Antibody edits at an acidic, helical face of a Virgibacillus response regulator

The site on this response regulator from an unclassified Virgibacillus poses a problem of mixed chemistry. Its helices expose carboxylates and amides, which are costly to strip of water unless given new partners, next to small nonpolar side chains and open loop backbone. The binder, an antibody Fv, has to accommodate both kinds of surface. All structures and binding outcomes described here come from computation, and none has been measured.

Target sequence: MQKKILVVDDQAGIRLLLTDLFTSKGYHVTTATTGKEALDIINTNPFHLIIVDYRLPIFNGTEILDQLHQNEREIPAFLMSGFEESIREEAAQYSQVKAVLTKPFDVEEMVELVKSVIG

Starting Fv: VH: DVQLVESGGGLVQPGGSRKLSCAASGFTVSDYRMHWVRQAPEMGLEWVAYIHGEGGFSYYGDTVKGRFTISRDNPKNTLFLQMTSLRSEDTAMYYCARFTFISDENNYGKSYWGQGTSVTVSS VL: NIMLTQSPSSLAVSAGERVTMSCKSTQSLLNEVFDINVLAWYQQKPGQSPKLLIYWGSKRASGVPDRFTGSGSGTDFTLTINSVQPEDLAVYYCHQFFKQSTFGGGTKLEIK

Predicted complex (target, then binder):
């Protein structure tokens, strides 16, 4: 069964990079540019992992996690940030957050983290 | 410089309604998760509701779900709690708060509470 | 919902004495991914709003004297006041925000 990843980031370069990376590793990748778009996609599609930027326009990444928690749809998540230490304590409140990823990414490390969470 | 000031409390009959306000200064309310917490006379603290930052999704404690609504007015930097179908057990001091679980380094190890506004539900 | 049980419900001590109080959770408050306990302690003096003392189980909040110490992990937490001062007269609450915010019932500290 092909594992499915949702990537949520308003930067096209990040979406392209992660799509190319994880597709090349055999994952199915879907992207969204906003939190609203991401929630709409999740409501109609299953995912094994969500990789979401902490600072999205209008709709920050933790609001997605709150919505998933309230609807009992907790999916493993990675939060992306340029300021890892500043969001680590907030991320700890969400049991579905399995890592905080610091931009710019170490692509080898990211691939290993994804494998460790979803195979 | 962070300050939270509650208002709108008072005496209300059972079944009545009341809207509480929380005026914030020193920060932008839509950047943070904002909470209402209440304390019945000589009782402990009870979390009532919170509203998440920019998206404005709201969450409620079981004892108030369906009767209370948390909201905000971003241009006025003001948080609200609309209470309906009030009961005697809703009698409490109501606080608005911003808790320490935050994402910026200037707010580590801090929480902010207003002075509270009192609501009494009595016939 | 996660329930928090505080004990004792009240105690009275002389100034200078050491005080411990307990907070027990029905579920673990430890986020094992980040090694963080999502638990805080608050002080509420008579007629005042609550004030943060301890966050993440053991970290002292800004401006809090070092006589206040939080310890414990998972389901069992302790607040210790080493050498109680007269101004420590208050009710102390534990608070979790790991899953929907809840507070303990409080521990009332009186100084004799």
């Amino acid at each position: 069964m092909q594992k499915k990843i949702l990537v949520v980031d308003d930067q096209a370069g990040i979406r392209l990079l992660l799509t190319d990376l994880f597709t090349s590793k055999g994952y199915h990748v879907t992207t969204a540019t906003t939190g609203k778009e991401a929630l709409d996609i999740i409501n109609t599609n299953p995912f094994h992992l969500i990789i979401v930027d902490y600072r999205l326009p209008i709709f920050n990444g933790t609001e997605i996690l709150d919505q998933l928690h309230q609807n009992e749809r907790e999916i493993p998540a990675f939060l992306m940030s340029g300021f890892e230490e500043s969001i680590r304590e907030e991320a700890a409140q969400y049991s579905q957050v399995k890592a905080v990823l610091t931009k710019p990414f170490d692509v080898e490390e990211m691939v290993e983290l994804v494998k460790s969470v979803i195979g | 410089d962070v300050q939270l000031v509650e208002s709108g409390g008072g005496l209300v009959q059972p079944g009545g309604s009341r809207k509480l306000s929380c005026a914030a200064s020193g920060f932008t309310v839509s950047d943070y998760r904002m909470h209402w917490v209440r304390q019945a006379p000589e009782m402990g603290l009870e979390w009532v509701a919170y509203i998440h930052g920019e998206g404005g999704f709201s969450y409620y404690g079981d004892t108030v779900k369906g009767r209370f609504t948390i909201s905000r007015d971003n241009p006025k930097n003001t948080l609200f709690l609309q209470m309906t179908s009030l009961r005697s057990e809703d009698t409490a001091m109501y606080y608005c708060a911003r808790f320490t679980f935050i994402s910026d380094e200037n707010n580590y190890g801090k929480s902010y509470w207003g002075q509270g506004t009192s609501v009494t539900v009595s016939s | 919902n996660i329930m928090l049980t505080q004990s004792p419900s009240s105690l009275a001590v002389s100034a200078g004495e050491r005080v411990t109080m307990s907070c027990k959770s029905t579920q673990s408050l430890l986020n094992e991914v980040f090694d963080i306990n999502v638990l805080a302690w608050y002080q509420q003096k008579p007629g005042q709003s609550p004030k943060l003392l301890i966050y993440w189980g053991s970290k002292r909040a800004s401006g809090v004297p070092d006589r206040f110490t939080g310890s414990g992990s998972g389901t069992d937490f302790t607040l210790t006041i080493n050498s109680v001062q007269p101004e420590d007269l208050a009710v102390y609450y534990c608070h979790q925000f790991f899953k929907q915010s809840t507070f303990g019932g409080g521990t009332k500290l009186e100084i004799k």

Residues are numbered sequentially along each chain, not by an antibody numbering scheme. At the start, the heavy-chain CDRs mainly face target T62 to Q70, and the light-chain CDRs mainly face target R88 to V100. Each trial is compared with the parent, the best design up to that point.

Trial 1. Heavy-chain E54F, in CDR-H2, leaves predicted binding essentially unchanged. The glutamate lies against target I58 and hydrogen-bonds through its backbone to target E63, whereas the phenylalanine rests against target N60. Removing a negative charge near an acidic surface may offset the lost contacts. The parent is kept.

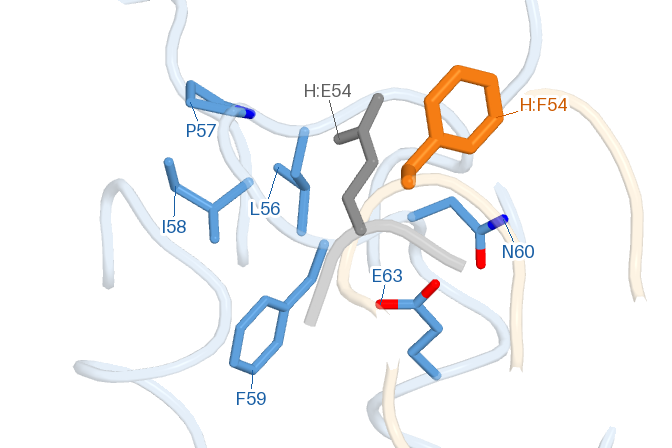
Heavy-chain E54F near target I58, N60 and E63, with the old side chain gray, the new one orange and target residues blue. Here and below, any dashes link polar atoms that lie close in one sampled model; the description keeps to bonds found in a majority of the models.

Trial 2. Heavy-chain F57L in CDR-H2, together with heavy-chain Y108F in CDR-H3, is predicted to impair binding. In the parent, F57 spreads across target L39, F59, E63 and Q67, and Y108 meets target E89. The edits remove a broad ring and a hydroxyl, respectively. The variant cannot be placed reliably, so the cause is unresolved, and neither edit is retained.

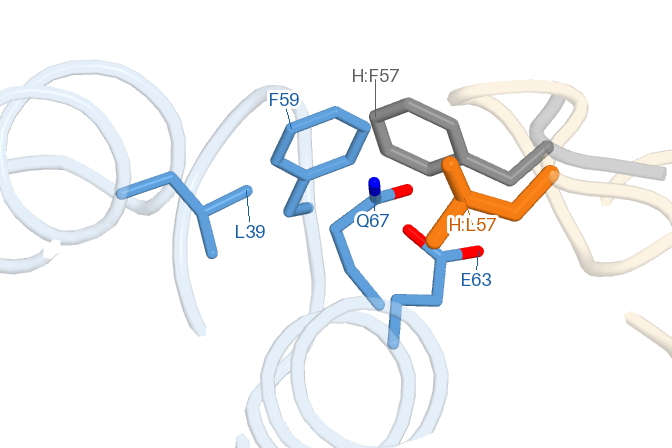
Heavy-chain F57L beside target L39, F59, E63 and Q67.

Trial 3. With heavy-chain F57I and light-chain F34L, the modelled interaction gets much weaker. Light-chain F34, in CDR-L1, normally covers a largely nonpolar patch formed by target R88, A91, A92, V97 and V100. Both edits replace a well-engaged ring with a smaller aliphatic group, which suggests that hydrophobicity alone is insufficient for at least one of these positions. No dependable pose emerges, and the parent stands.

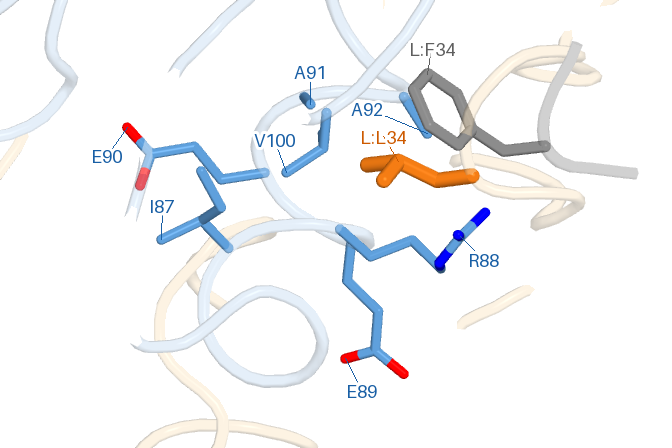
Light-chain F34L, with the variant laid onto the earlier design's pose, near target R88, A91, A92 and V100.

Trial 4. Light-chain N31R in CDR-L1 and light-chain F98Y in CDR-L3 give a far poorer predicted binder. The parent's N31 touches target A92 and hydrogen-bonds to its backbone, while F98 lies along target Q93 and S95. A long, charged arginine may not fit there, or the added hydroxyl may lack a partner. The variant's placement is too uncertain to tell, and both edits are dropped.

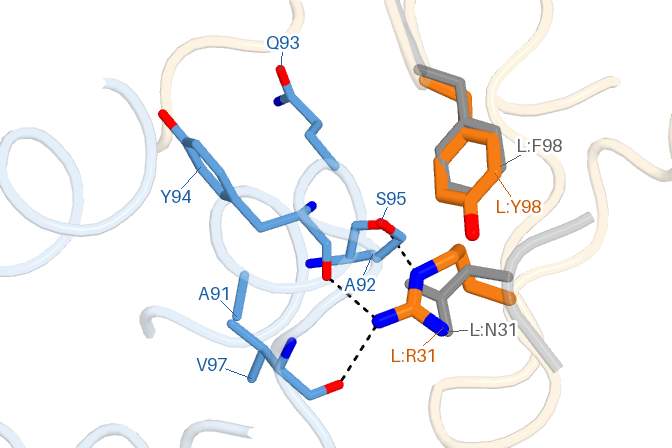
Light-chain N31R and F98Y beside target A92, Q93 and S95.

Trial 5. Combining heavy-chain G53Y in CDR-H2 with light-chain F97Y in CDR-L3 weakens the modelled interaction. The backbone of G53 hydrogen-bonds to target E63, and F97 contacts target Q93. Replacing glycine with a large ring could crowd the loop or alter its shape, but no trustworthy complex is available to check this or to separate the edits. The parent remains.

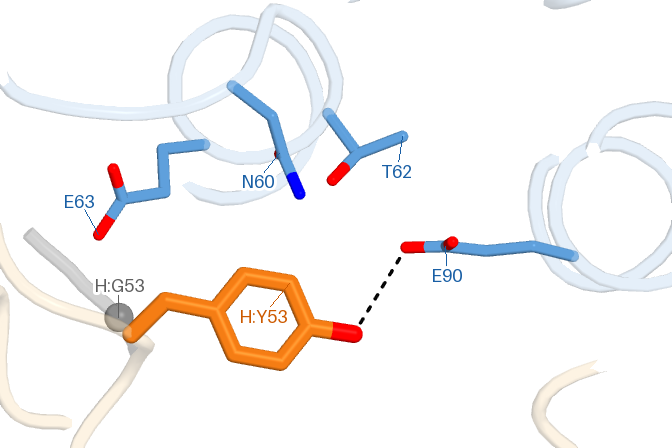
Heavy-chain G53Y near target N60, T62, E63 and E90.

Trial 6. Light-chain F34A alone is predicted to impair binding severely. A methyl group cannot span target R88, A91, A92, V97 and V100 as the ring does, and the model no longer settles on a binding mode. Because the edit is isolated, it points to this phenylalanine as an anchor of the interface. Alanine is rejected.

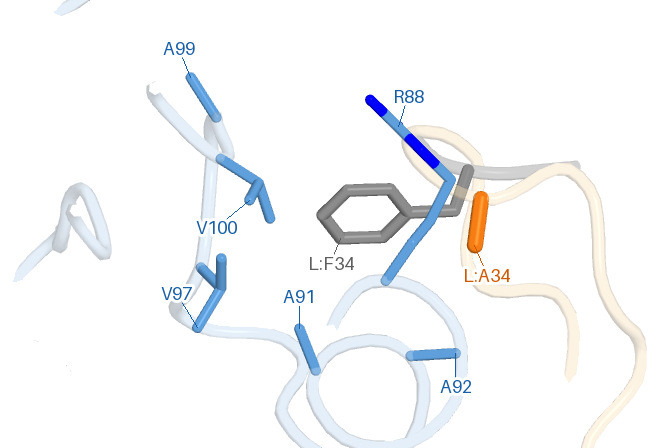
Light-chain F34A facing target R88, A91, A92, V97 and V100.

Trial 7. Light-chain I36L, in CDR-L1, yields a far better predicted binder. Isoleucine touches target E89 and A92, while leucine keeps only the A92 contact. The gains lie elsewhere: light-chain W56 now reaches target A92 and Q93, and the backbone of heavy-chain S103 hydrogen-bonds to target E89. Moving the side-chain branch outward may let neighbouring loops settle against the helix in this parent, although the contacts hardly explain so large an effect. The variant becomes the parent.

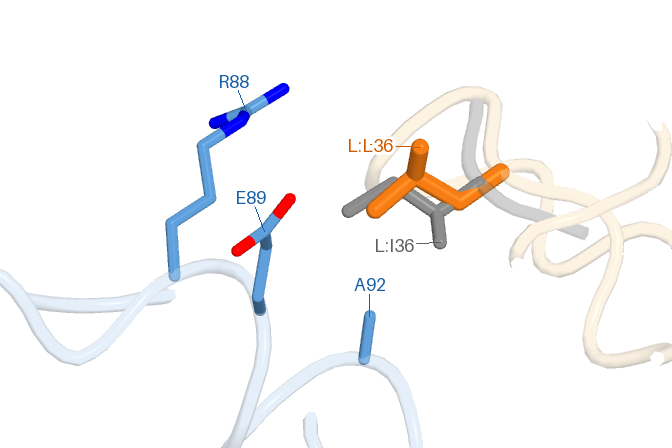
Light-chain I36L beside target R88, E89 and A92.

Trial 8. When heavy-chain F57L is paired with light-chain V38I in CDR-L1, the modelled interaction becomes much weaker. Of the ring's contacts with target F59, E63 and Q67, leucine keeps only Q67. I38 turns a marginal touch on target A92 into a firmer one, and light-chain L36 gains target E89, but light-chain W56 loses target A92 and light-chain F98 loses target S95. Every variant lacking the heavy-chain F57 ring has fared worse, which suggests that its breadth matters, though each carries a second edit. Both edits are discarded.

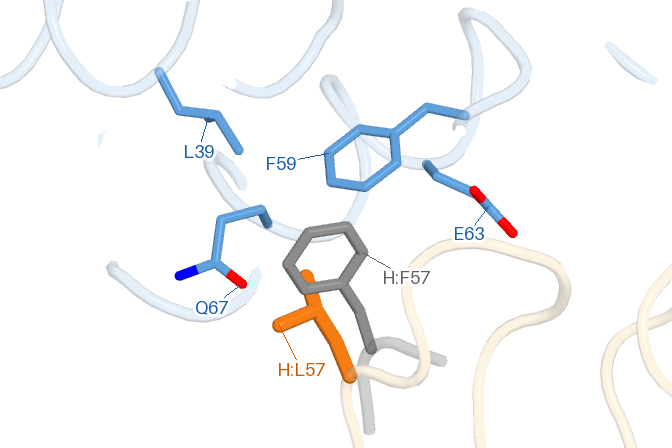
Heavy-chain F57L against target F59, E63 and Q67.

Trial 9. Heavy-chain F101R in CDR-H3 and light-chain V33E in CDR-L1 are together predicted to impair binding greatly. F101 only grazes target E89 and Q93, and V33 leans on target K98. Each new charge could in principle pair with an opposite one nearby, yet no credible pose results. Lost nonpolar packing or the cost of burying a charge may be responsible. The parent is unchanged.

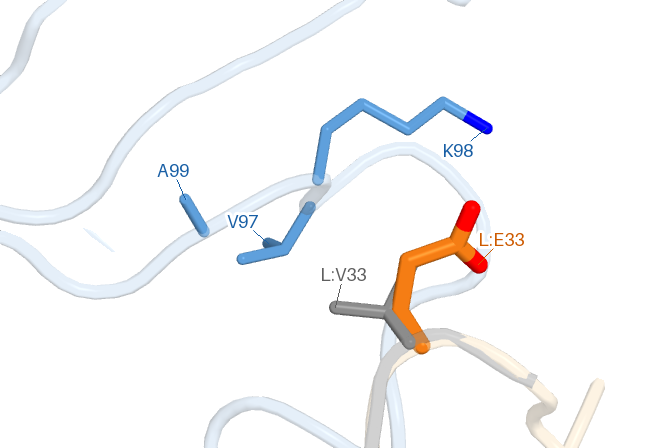
Light-chain V33E near target V97, K98 and A99.

Trial 10. Heavy-chain H52R in CDR-H2, with light-chain N31Q, is predicted to improve binding. Histidine sits against target T62, E63 and D66 and hydrogen-bonds to D66. Arginine forms salt bridges with target E63, D66 and E90 and hydrogen-bonds to target T62 and Y94, as suits a long cation among carboxylates. Heavy-chain R33 shifts its salt bridge from target D66 to E90, while heavy-chain E54 and G55 lose their backbone bonds to target E63. Light-chain Q31 still touches target A92 but exchanges that backbone bond for bonds to the backbone of target Y94 and V97, plausibly through its longer reach. Either edit could account for the gain, and both are carried forward.

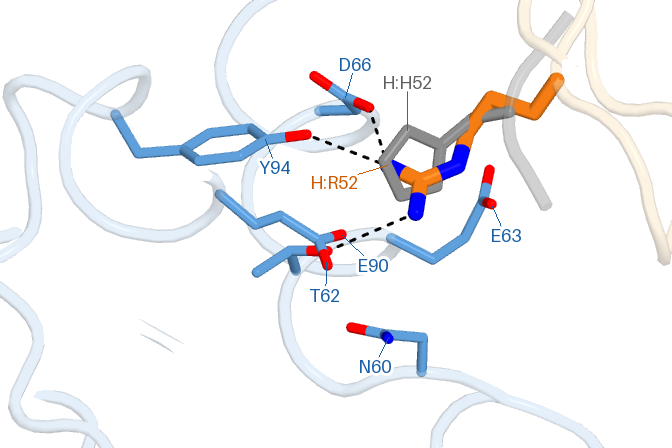
Heavy-chain H52R among target T62, E63, D66, E90 and Y94.

Trial 11. Heavy-chain S103Y in CDR-H3 plus light-chain F97N makes a much poorer predicted binder. S103 hydrogen-bonds to target E89 through both its backbone and its hydroxyl, a close arrangement that tyrosine is unlikely to reproduce. Asparagine, meanwhile, removes the ring that meets target Q93. With the variant's position in doubt, neither explanation can be confirmed, and the parent is retained.

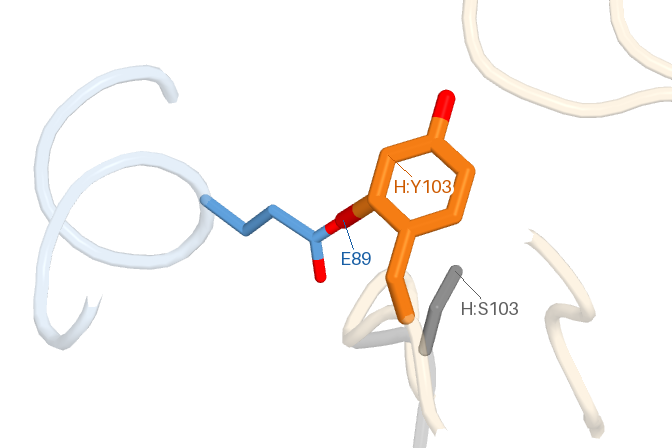
Heavy-chain S103Y next to target E89.

Trial 12. The modelled interaction gets stronger with light-chain K99Q and S101Q, both in CDR-L3. Lysine touches target H69 and S95 and forms a salt bridge with target E74. Glutamine gives up that bridge but hydrogen-bonds to target D66, Q96 and the backbone of L65, while resting against target H69 and Y94. An amide that both donates and accepts bonds seems well matched to these surroundings. Light-chain position 101 has no persistent target contact before or after, although an indirect contribution is possible. Among other shifts, heavy-chain Y50 and F57 gain contact with target D66, and heavy-chain R52 loses its bridge to target E90. Both edits enter the parent.

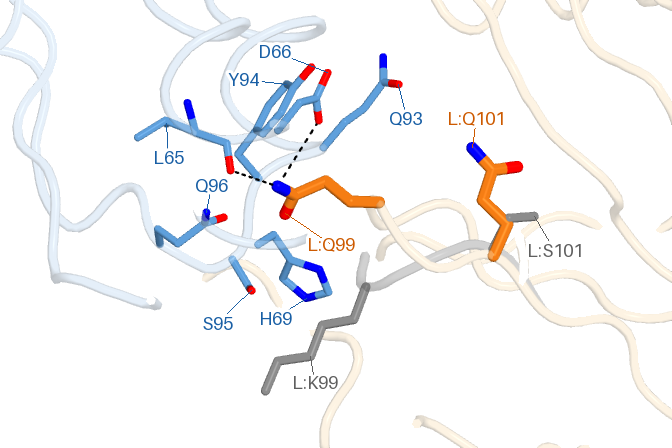
Light-chain K99Q and S101Q, with the old binder laid onto the new pose, near target L65, D66, H69, Y94 and Q96.

Trial 13. Light-chain F34Y, with light-chain Q100G in CDR-L3, produces a poorer predicted binder. Tyrosine still covers target R88, A91, A92 and V100, but loses target V97 and the backbone hydrogen bond to target R88. Light-chain position 100 only brushes target H69 in either form. The hydroxyl may displace the ring from its nonpolar patch, or glycine may loosen its loop. Heavy-chain contacts also rearrange around target D66. Neither edit is kept.

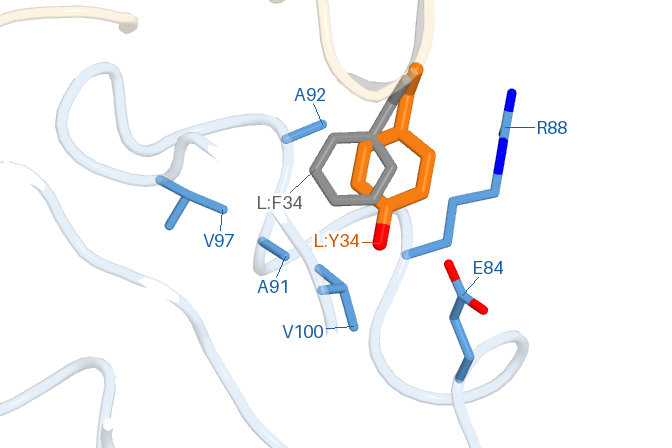
Light-chain F34Y against target R88, A91, A92, V97 and V100.

Trial 14. Heavy-chain Y50F in CDR-H2 and light-chain L36I leave predicted binding about level. F50 stays against target D66 without the hydrogen bond, and heavy-chain R33 moves its salt bridge from target E90 to D66, perhaps compensating. Isoleucine loses target R88 and only skims target A92. Since this reverses the edit of trial 7 at little net cost, leucine's advantage may depend on the surrounding residues or be offset by Y50F. The parent stays.

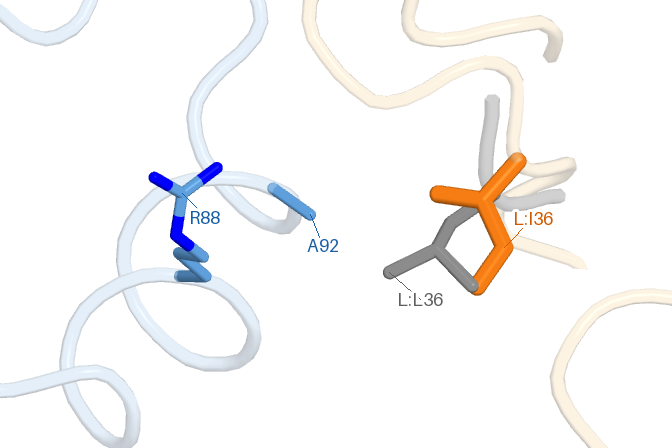
Light-chain L36I beside target R88 and A92.

The best design overall is that of trial 12, which carries heavy-chain H52R and light-chain N31Q, I36L, K99Q and S101Q. It is a far better predicted binder than the starting Fv, and its interface is modelled with confidence.

Final Fv: VH: DVQLVESGGGLVQPGGSRKLSCAASGFTVSDYRMHWVRQAPEMGLEWVAYIRGEGGFSYYGDTVKGRFTISRDNPKNTLFLQMTSLRSEDTAMYYCARFTFISDENNYGKSYWGQGTSVTVSS VL: NIMLTQSPSSLAVSAGERVTMSCKSTQSLLQEVFDLNVLAWYQQKPGQSPKLLIYWGSKRASGVPDRFTGSGSGTDFTLTINSVQPEDLAVYYCHQFFQQQTFGGGTKLEIK

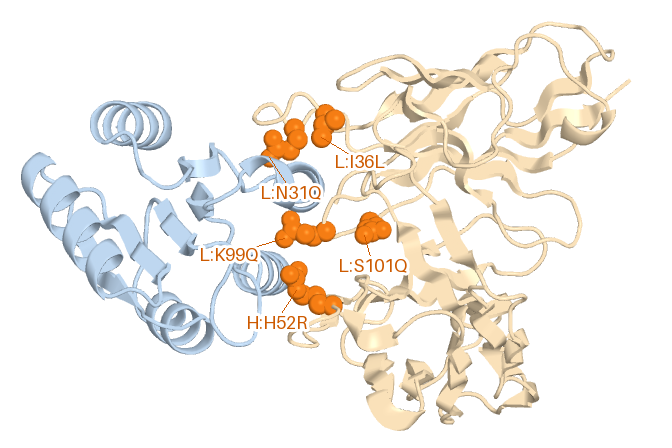
The final complex, with the target pale blue, the binder pale orange and side chains that differ from the start as orange spheres.

The predictions favor a binder that combines broad rings with well-placed polar groups. The clearest requirement is a large nonpolar side chain at light-chain 34, with phenylalanine the best of those tried, over target R88, A91, A92, V97 and V100. Leucine at light-chain 36 is favored beside it, though its benefit may depend on context. Paired edits support phenylalanine at heavy-chain 57, arginine at heavy-chain 52 working with heavy-chain R33 around target D66 and E90, and glutamines at light-chain 31 and 99 that bond to exposed target backbone. They also favor keeping the small heavy-chain S103 against target E89 and the light-chain F97 and F98 rings against target Q93. Heavy-chain 54 tolerates a ring, and the heavy-chain Y50 hydroxyl may be dispensable. The predictions argue against shrinking the anchoring rings and, less certainly, against adding bulk at heavy-chain 53 or 103 or introducing a charge merely because an opposite one lies nearby.